# An antibody Fv against a DUF3006 domain-containing protein

The target was a DUF3006 domain-containing protein from Clostridiaceae.

Target sequence: MKGVVDRIEGNMVVVVLDDEQVVEINIDDFEDKVKEGDVVFKRCLKWAVDYKETEKRKETVEKYLDLFEE

Starting heavy (HC) and light (LC) chains, each numbered sequentially: VH: QVQLVQSGAEVKKPGSSVKVSCKASGGNSDLYSDSWVRQAPGQGLEWMGGIIPIDGTANYAQKFQGRVTITADESTSTAYMELSSLRSEDTAVYYCARGIALFWVLQFWGQGTLVTVSS VL: DIVMTQSPDSLAVSLGERATINCKSSQSLYYYLAELNSLAWYQQKPGQPPKLLIYWASKRASGVPDRFSGSGSGTDFTLTISSLQAEDVAVYYCQQFRLSPVTFGQGTKVEIK

Predicted structure:
Amino acid sequence: MKGVVDRIEGNMVVVVLDDEQVVEINIDDFEDKVKEGDVVFKRCLKWAVDYKETEKRKETVEKYLDLFEE
Amino acid sequence: QVQLVQSGAEVKKPGSSVKVSCKASGGNSDLYSDSWVRQAPGQGLEWMGGIIPIDGTANYAQKFQGRVTITADESTSTAYMELSSLRSEDTAVYYCARGIALFWVLQFWGQGTLVTVSS
Amino acid sequence: DIVMTQSPDSLAVSLGERATINCKSSQSLYYYLAELNSLAWYQQKPGQPPKLLIYWASKRASGVPDRFSGSGSGTDFTLTISSLQAEDVAVYYCQQFRLSPVTFGQGTKVEIK
């Protein structure tokens, strides 16, 4: 179960999962310090940040954004 | 510049199926998505689903899941939408539209195909 | 599904005057990986397919006159026609592309007063 942090509202972390479900996760349920745009995944009872996948997805988005500029 | 040309208008009976084609010409990228959007008479726009032809990934709006099939033939640059179990409320103009893959921004539109469902 | 609500449903504006159309989404359209809002605007004239005007909330599509502009963020967005021309009589739709299924506003009809 993996997704991208859409926004953080107080202690509530809103994640859009890769199947496009929107879930709300308490910030205390994260093993790592989390910020908007991070790719996160569920590991046992907690959530963690996938830093490598976060950078990969950012690069992919930039590639497709450049196609709009043609 | 992409141009999308759709197949002609159709008159169908309830319970039958319709298959609309959308042939693309022009363009300089294979990183695109093709969407299908319908518009009932006097009504707004409704996205039915889309396909990313390079990997064949189709995505359907839940309302049409099980009744709609979207496919693409890259060798002919043609996308297809088939809607089955037609009802009178399926009477609409059906548009194909093309955008950049990953994002469903509808940059280029076909001329539309009127499908009339009547007994 | 993300519900898109436009206001007003119809609008009459004198030639050369400003037309303003509002669009509200049921949830944020901000896409953090792009740092842009996943919102587009379309123009549809009678008997024609829709035409893309604005994407990413504020970017004009190729060939669209500079009198058309988009603004807003999050859940609140605006299409502005700074000086209405006769050829701008049409129905205007906002559209979100943040989540599947893609959804449109109900449309705003713009007429000459």
């Amino acid at each position: 179960m993996k997704g991208v942090v859409d926004r953080i509202e107080g202690n509530m972390v809103v994640v859009v999962l890769d199947d496009e479900q929107v879930v709300e996760i308490n910030i205390d349920d994260f093993e790592d310090k989390v910020k908007e745009g991070d790719v996160v995944f569920k590991r046992c009872l907690k959530w963690a940040v996938d830093y490598k996948e976060t950078e990969k997805r950012k690069e992919t988005v930039e590639k497709y954004l450049d196609l709009f500029e043609e | 510049q992409v141009q999308l040309v759709q197949s002609g208008a159709e008159v169908k009976k309830p319970g039958s199926s319709v298959k609309v084609s959308c042939k693309a010409s022009g363009g300089n990228s294979d990183l695109y998505s093709d969407s299908w959007v319908r518009q009932a008479p006097g009504q707004g726009l409704e996205w039915m689903g889309g396909i990313i032809p390079i990997d064949g990934t189709a995505n359907y709006a839940q309302k049409f899941q099980g009744r709609v099939t979207i496919t693409a033939d890259e060798s002919t640059s043609t996308a297809y939408m088939e809607l089955s179990s037609l009802r009178s409320e399926d009477t609409a103009v059906y548009y194909c539209a093309r955008g950049i893959a990953l994002f469903w921004v509808l940059q280029f539109w076909g001329q539309g195909t009127l499908v009339t469902v009547s007994s | 599904d993300i519900v898109m609500t436009q206001s007003p449903d119809s609008l009459a504006v004198s030639l050369g005057e400003r037309a303003t159309i509002n669009c509200k989404s049921s949830q944020s359209l901000y896409y953090y990986l792009a740092e842009l809002n996943s919102l587009a605007w379309y123009q549809q004239k009678p008997g024609q397919p829709p035409k893309l005007l604005i994407y990413w909330a504020s970017k004009r599509a190729s060939g669209v006159p500079d009198r058309f502009s988009g603004s807003g963020s999050g859940t609140d967005f605006t299409l502005t026609i700074s000086s209405l021309q006769a050829e701008d009589v049409a129905v205007y739709y906002c559209q979100q592309f943040r989540l599947s299924p893609v959804t449109f506003g109900q449309g705003t009809k713009v007429e000459i007063k």

All structures and binding effects described here were predicted by computation, not measured in a laboratory.

## The CDR3 loops and their neighbors

In the first round, HC I100P with LC S100T produced essentially unaltered predicted binding and was set aside. HC Pro100 kept isoleucine's contacts with Leu67 and Phe68 on the target helix but lost Tyr64. LC Thr100 retained serine's backbone hydrogen bond to target Glu20, adding another hydrogen bond and some packing.

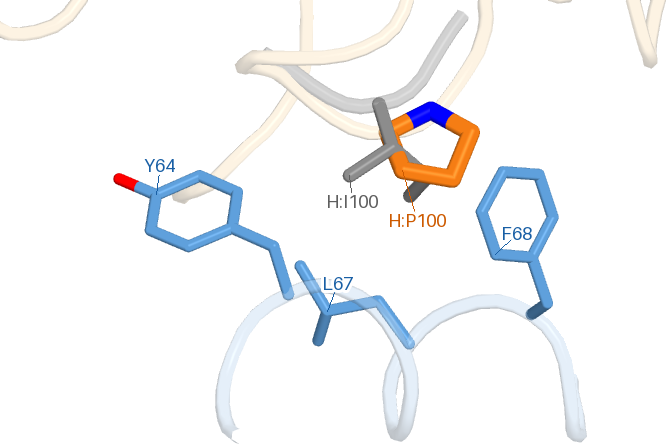
HC I100P beside target Tyr64, Leu67 and Phe68, with the old side chain gray, the new one orange and target residues blue. Only one of the repeated predictions is pictured each time, with dashes for its possible hydrogen bonds; the description keeps to bonds found in a majority of the models.

Combining HC I100P, A101G and L102N was likely a wash and was not kept. Proline again lost target Tyr64, which HC residue 101 only grazed before and after. Polar HC Asn102 also gave up leucine's packing on that ring.

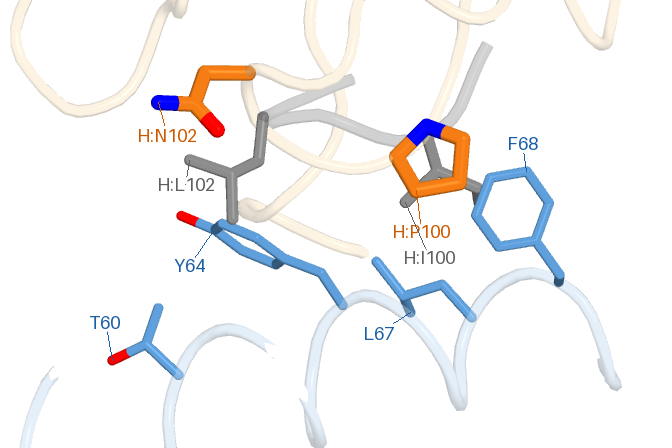
HC I100P and L102N near target Thr60, Tyr64, Leu67 and Phe68.

In the LC Y30Q and R98K variant, predicted binding was weaker than in the best design so far, still the starting Fv. LC Tyr30 had brushed target Asp6, while LC Arg98 had formed a salt bridge with it. The variant could not be placed reliably, but lysine's shorter reach may have offset its conserved charge.

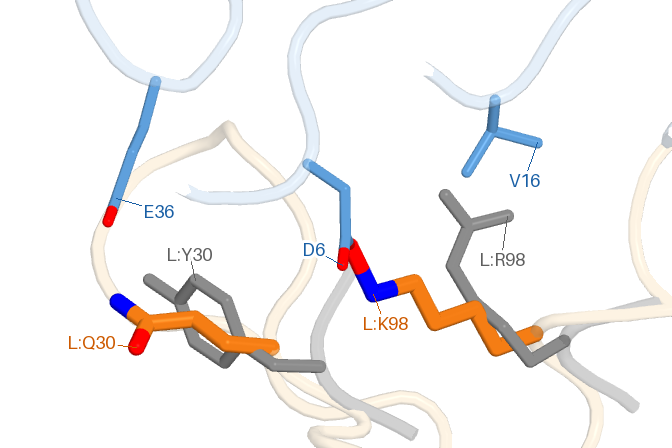
LC R98K and Y30Q near target Asp6, Val16 and Glu36.

HC I100V with LC Y55I left predicted binding about level and was not adopted. Valine preserved isoleucine's helix contacts. LC Ile55 still met target Phe68 but lacked tyrosine's hydrogen bond to its backbone; a new salt bridge from LC Lys59 to target Glu69 may have compensated.

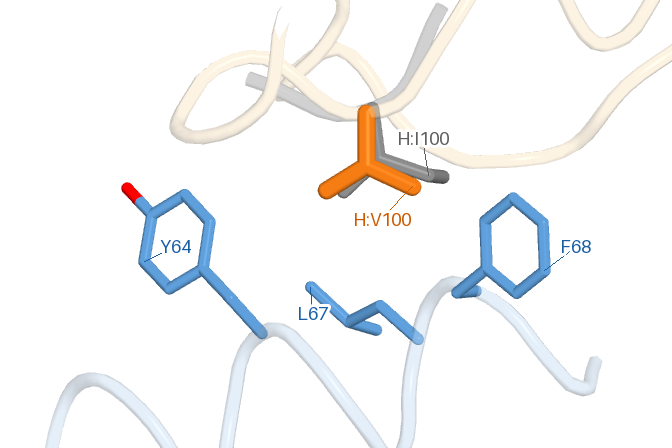
HC I100V against target Tyr64, Leu67 and Phe68.

## CDR-L1 and the heavy-chain loops

HC I100P and A101G with LC Y32H were likely an improvement, and all were carried forward. LC Tyr32 had rested on target Glu36 and Gly37, whereas histidine hydrogen-bonded to Glu36 and the backbone of Asp6. The HC swaps behaved as before, so these polar bonds were a plausible cause, though histidine was never tested alone.

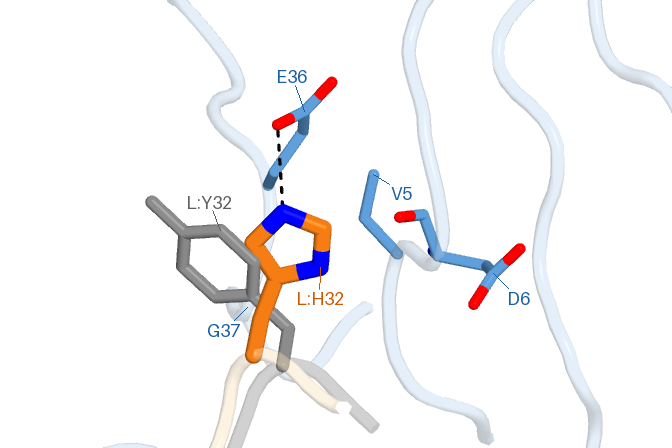
LC Y32H among target Val5, Asp6, Glu36 and Gly37.

With HC L31F and LC Y31F, modelled binding was weaker than in the best design so far. The HC position still touched target Lys63, Tyr64 and Leu67, and the LC position still touched Val61. HC Leu102 lost target Val61, but contacts were gained elsewhere, leaving the decline largely unexplained.

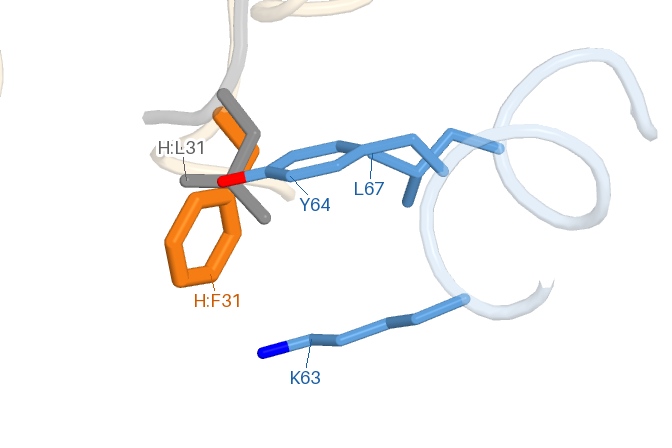
HC L31F beside target Lys63, Tyr64 and Leu67.

HC F103H with LC L33Y produced much weaker predicted binding. HC Phe103 had lain against target Tyr64, Leu65 and Phe68, and LC Leu33 between the strands (Val4, Gly37) and helix (Lys58, Val61). No dependable pose emerged. Histidine may have been too polar for its patch, or tyrosine too bulky for its niche.

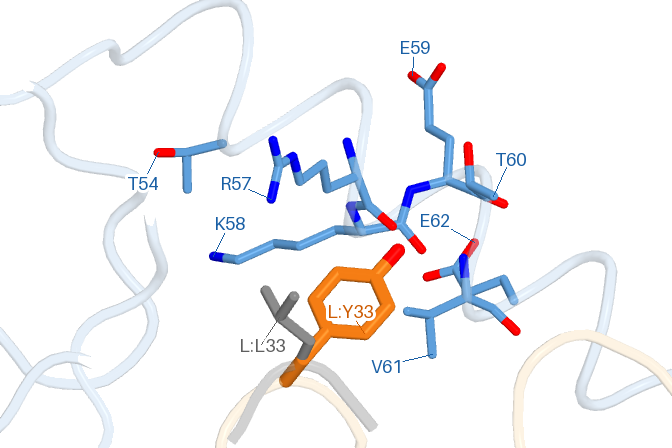
LC L33Y, laid onto the earlier design's pose, near target Arg57, Lys58 and Val61.

The next round, HC A58T with LC S100T, was likely a gain, and both swaps were retained. HC residue 58 made no lasting target contact in either form. LC Thr100 again added a hydrogen bond and packing at target Glu20, as its hydroxyl and methyl allow, although the same additions had accompanied a tie in the first round.

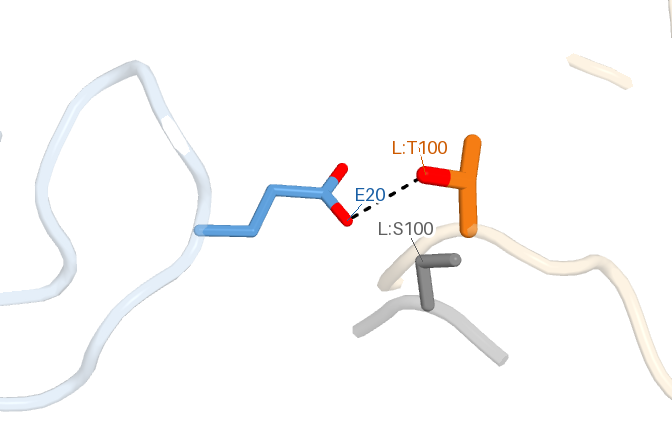
LC S100T beside target Glu20.

## The helix face

In the HC P100V and L102W variant, computed binding fell below that of the best design so far. Valine matched proline's contacts with target Leu67 and Phe68. HC Leu102 had by then spanned target Thr60, Val61 and Tyr64, but tryptophan reached only Tyr64, suggesting that its broad ring fitted poorly.

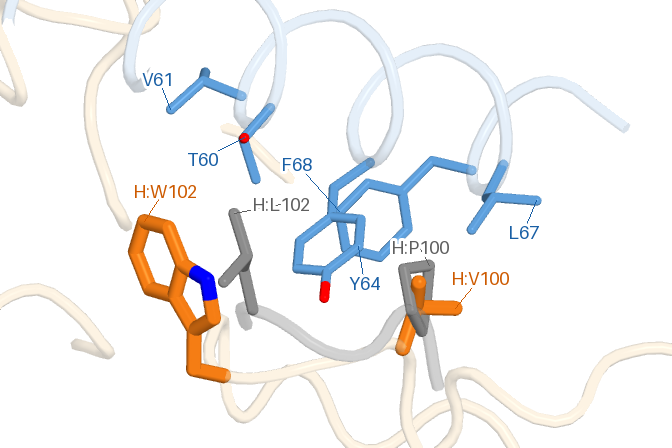
HC P100V and L102W along target Thr60, Val61, Tyr64, Leu67 and Phe68.

HC L102N with LC W56A produced tighter predicted binding, and the pair was kept. HC Asn102 merely skimmed target Tyr64, and LC Ala56 gave up tryptophan's hold on Leu65 and Phe68. However, HC Phe103 gained target Val61, while HC Gln107 packed against Phe68 and hydrogen-bonded to its backbone. Removing bulk may have let these neighbors settle closer.

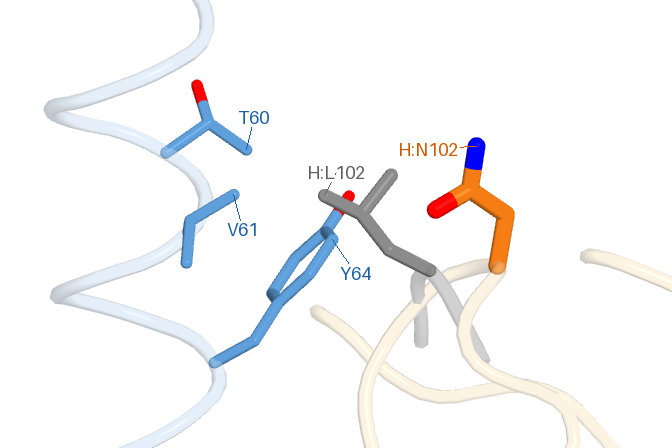
HC L102N near target Thr60, Val61 and Tyr64.

HC S29L and G101R with LC R98L were likely a major setback. HC Leu29 lost serine's faint touch on target Leu67, while HC Arg101 packed on Tyr64, which glycine had only grazed. Uncharged LC Leu98 could not keep the salt bridge to target Asp6, a plausible cost, and HC Gln107 lost its hydrogen bond.

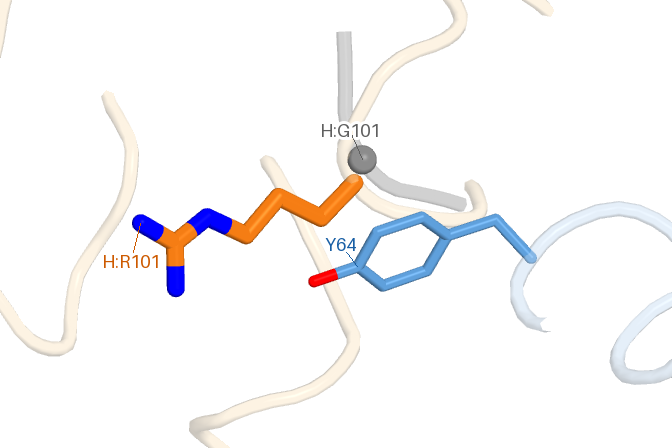
HC G101R beside target Tyr64.

With HC F103Y and LC R98W, predicted binding was far weaker than in the best design so far. HC Tyr103 kept target Val61 and Tyr64 but lost Leu65 and Phe68, perhaps because its hydroxyl suited that nonpolar surface poorly. LC Trp98 replaced the salt bridge with glancing contacts at target Asp6 and Val16.

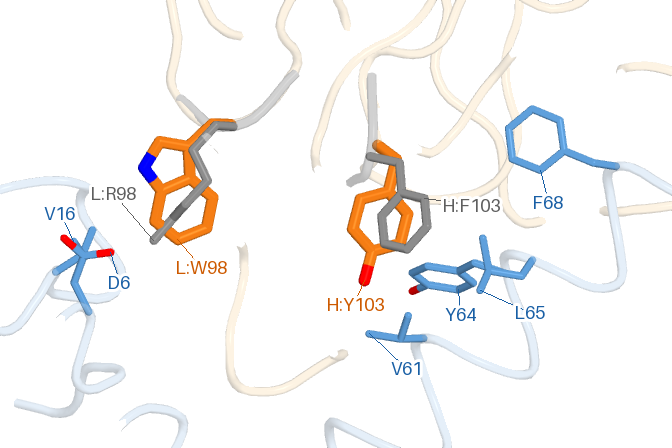
HC F103Y and LC R98W with target Asp6, Val16, Val61, Tyr64, Leu65 and Phe68.

Pairing HC F103Y with LC L36P also produced much weaker predicted binding. HC Phe103 had been well seated on the helix, whereas LC Leu36 had scarcely reached target Leu65. The variant's position was uncertain, so either the added hydroxyl or proline's constraint on CDR-L1 could have been responsible.

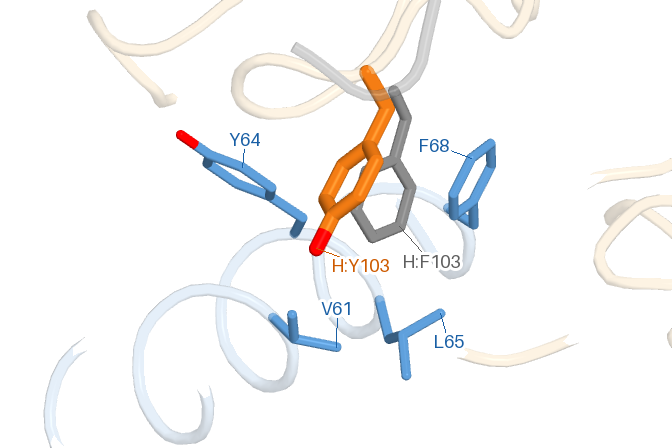
HC F103Y, laid onto the earlier design's pose, against target Val61, Tyr64, Leu65 and Phe68.

HC L31F with LC L33Y was likely a large step backward. HC Leu31 had touched target Lys63, and LC Leu33 had nestled among Val4, Gly37, Arg57 and Lys58. No reliable arrangement was found. Each swap had already appeared in a weaker variant, consistent with both sites preferring leucine to a ring.

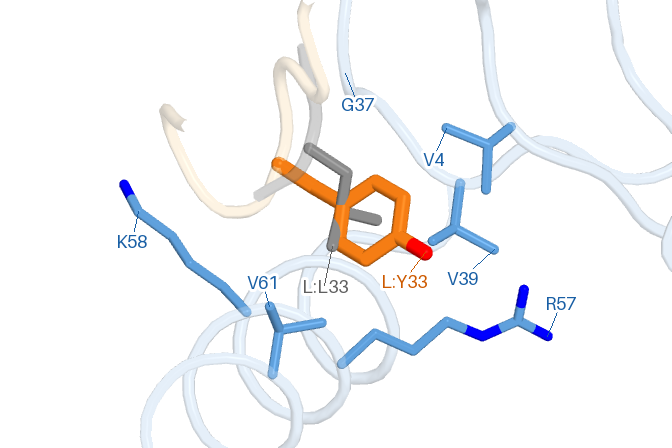
LC L33Y among target Val4, Gly37, Val39, Arg57, Lys58 and Val61.

## The light-chain framework and surrounding loops

In the variant carrying HC F108Y with LC L36P and Y55T, modelled binding was far below that of the best design so far. HC residue 108 lost its slight contact with target Glu70, and LC residue 36 moved from Leu65 to Val61. LC Thr55 kept tyrosine's contact with target Phe68 and hydrogen-bonded to Tyr64, but the binder shifted, separating HC Val105 from Phe68 and breaking the HC Gln107 hydrogen bond.

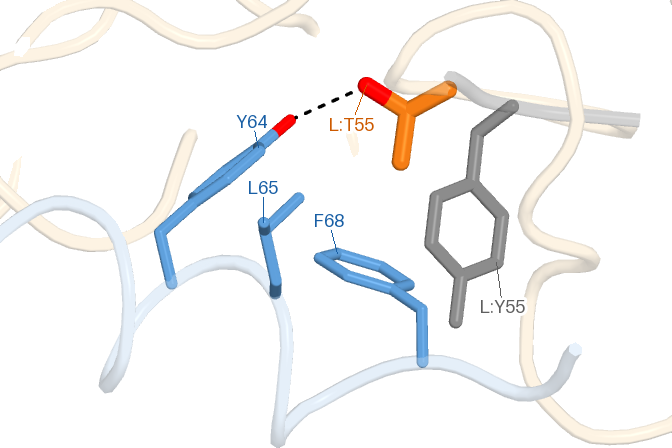
LC Y55T near target Tyr64, Leu65 and Phe68.

LC Y31V with Y55T produced much weaker predicted binding. LC Val31 lost tyrosine's marginal contact with target Val4. Threonine again bonded to target Tyr64, and the pose shifted with the same HC losses, despite a new salt bridge from LC Lys59 to target Glu70. Since isoleucine had been tolerated at LC 55, threonine was perhaps too small or polar to hold the helix in place.

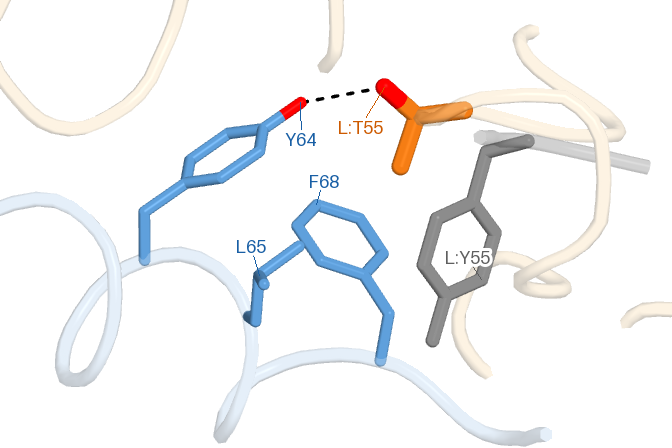
LC Y55T alongside target Tyr64, Leu65 and Phe68.

Reverting through HC P100I and LC T100S was likely a severe setback. Isoleucine touched the same helix residues as proline, and serine kept both hydrogen bonds to target Glu20. Yet LC residues 99 and 100 no longer packed on Glu20, and LC Leu52 lost target Phe68. The opposite swaps had been neutral in the first round, so their value apparently depended on the intervening changes.

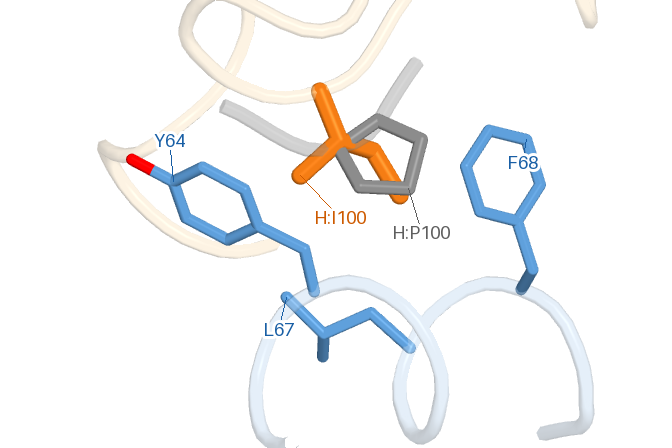
HC P100I against target Tyr64, Leu67 and Phe68.

In the LC Y31N and V102A variant, predicted binding was stronger than in the best design so far, and both swaps were kept. LC Asn31 lost the light touch on target Val4, and LC residue 102 had no persistent target contact either way. HC Tyr32 gained target Leu67, while HC Gln107 lost its bond to the Phe68 backbone. These contacts did not clearly explain the gain.

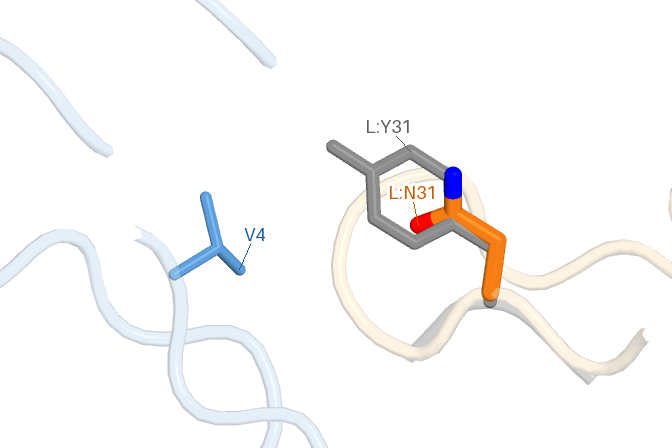
LC Y31N near target Val4.

## The interface as a whole

That variant was the overall best, with a confidently modelled interface and far better predicted binding than the start. It carried HC A58T, I100P, A101G and L102N, and LC Y31N, Y32H, W56A, S100T and V102A.

Final sequence: VH: QVQLVQSGAEVKKPGSSVKVSCKASGGNSDLYSDSWVRQAPGQGLEWMGGIIPIDGTTNYAQKFQGRVTITADESTSTAYMELSSLRSEDTAVYYCARGPGNFWVLQFWGQGTLVTVSS VL: DIVMTQSPDSLAVSLGERATINCKSSQSLYNHLAELNSLAWYQQKPGQPPKLLIYAASKRASGVPDRFSGSGSGTDFTLTISSLQAEDVAVYYCQQFRLTPATFGQGTKVEIK

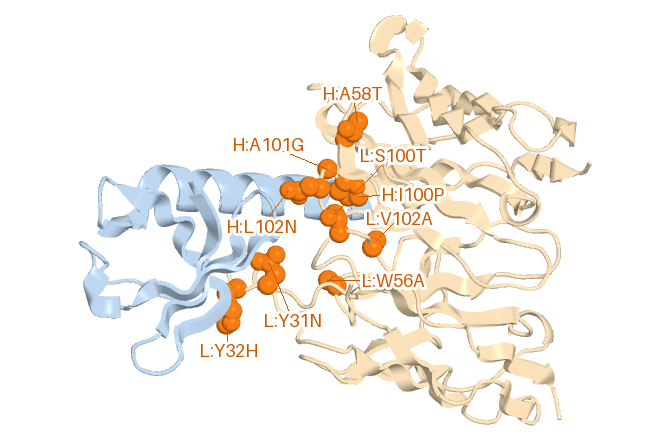
The final complex, with the target pale blue, the binder pale orange and side chains that differ from the start shown as orange spheres.

The predictions favored nonpolar cover for the target helix at Val61, Tyr64, Leu67 and Phe68, supplied by HC Leu31, Pro100, Phe103 and Val105 and by LC Leu52 and Tyr55. LC Leu33 fitted between helix and strands. The acidic residues were best met by polar partners: LC Arg98 for target Asp6, LC His32 for the Asp6 backbone and Glu36, and LC Thr100 for Glu20. Smaller side chains were favored at HC 102 and LC 56.

Because swaps always came in combination, individual effects remained inferences. With that caution, the predictions argued against replacing LC Arg98, even with lysine, adding polarity at HC 103, or placing rings at HC 31 or LC 33. They also disfavored tryptophan at HC 102, proline at LC 36 and threonine at LC 55.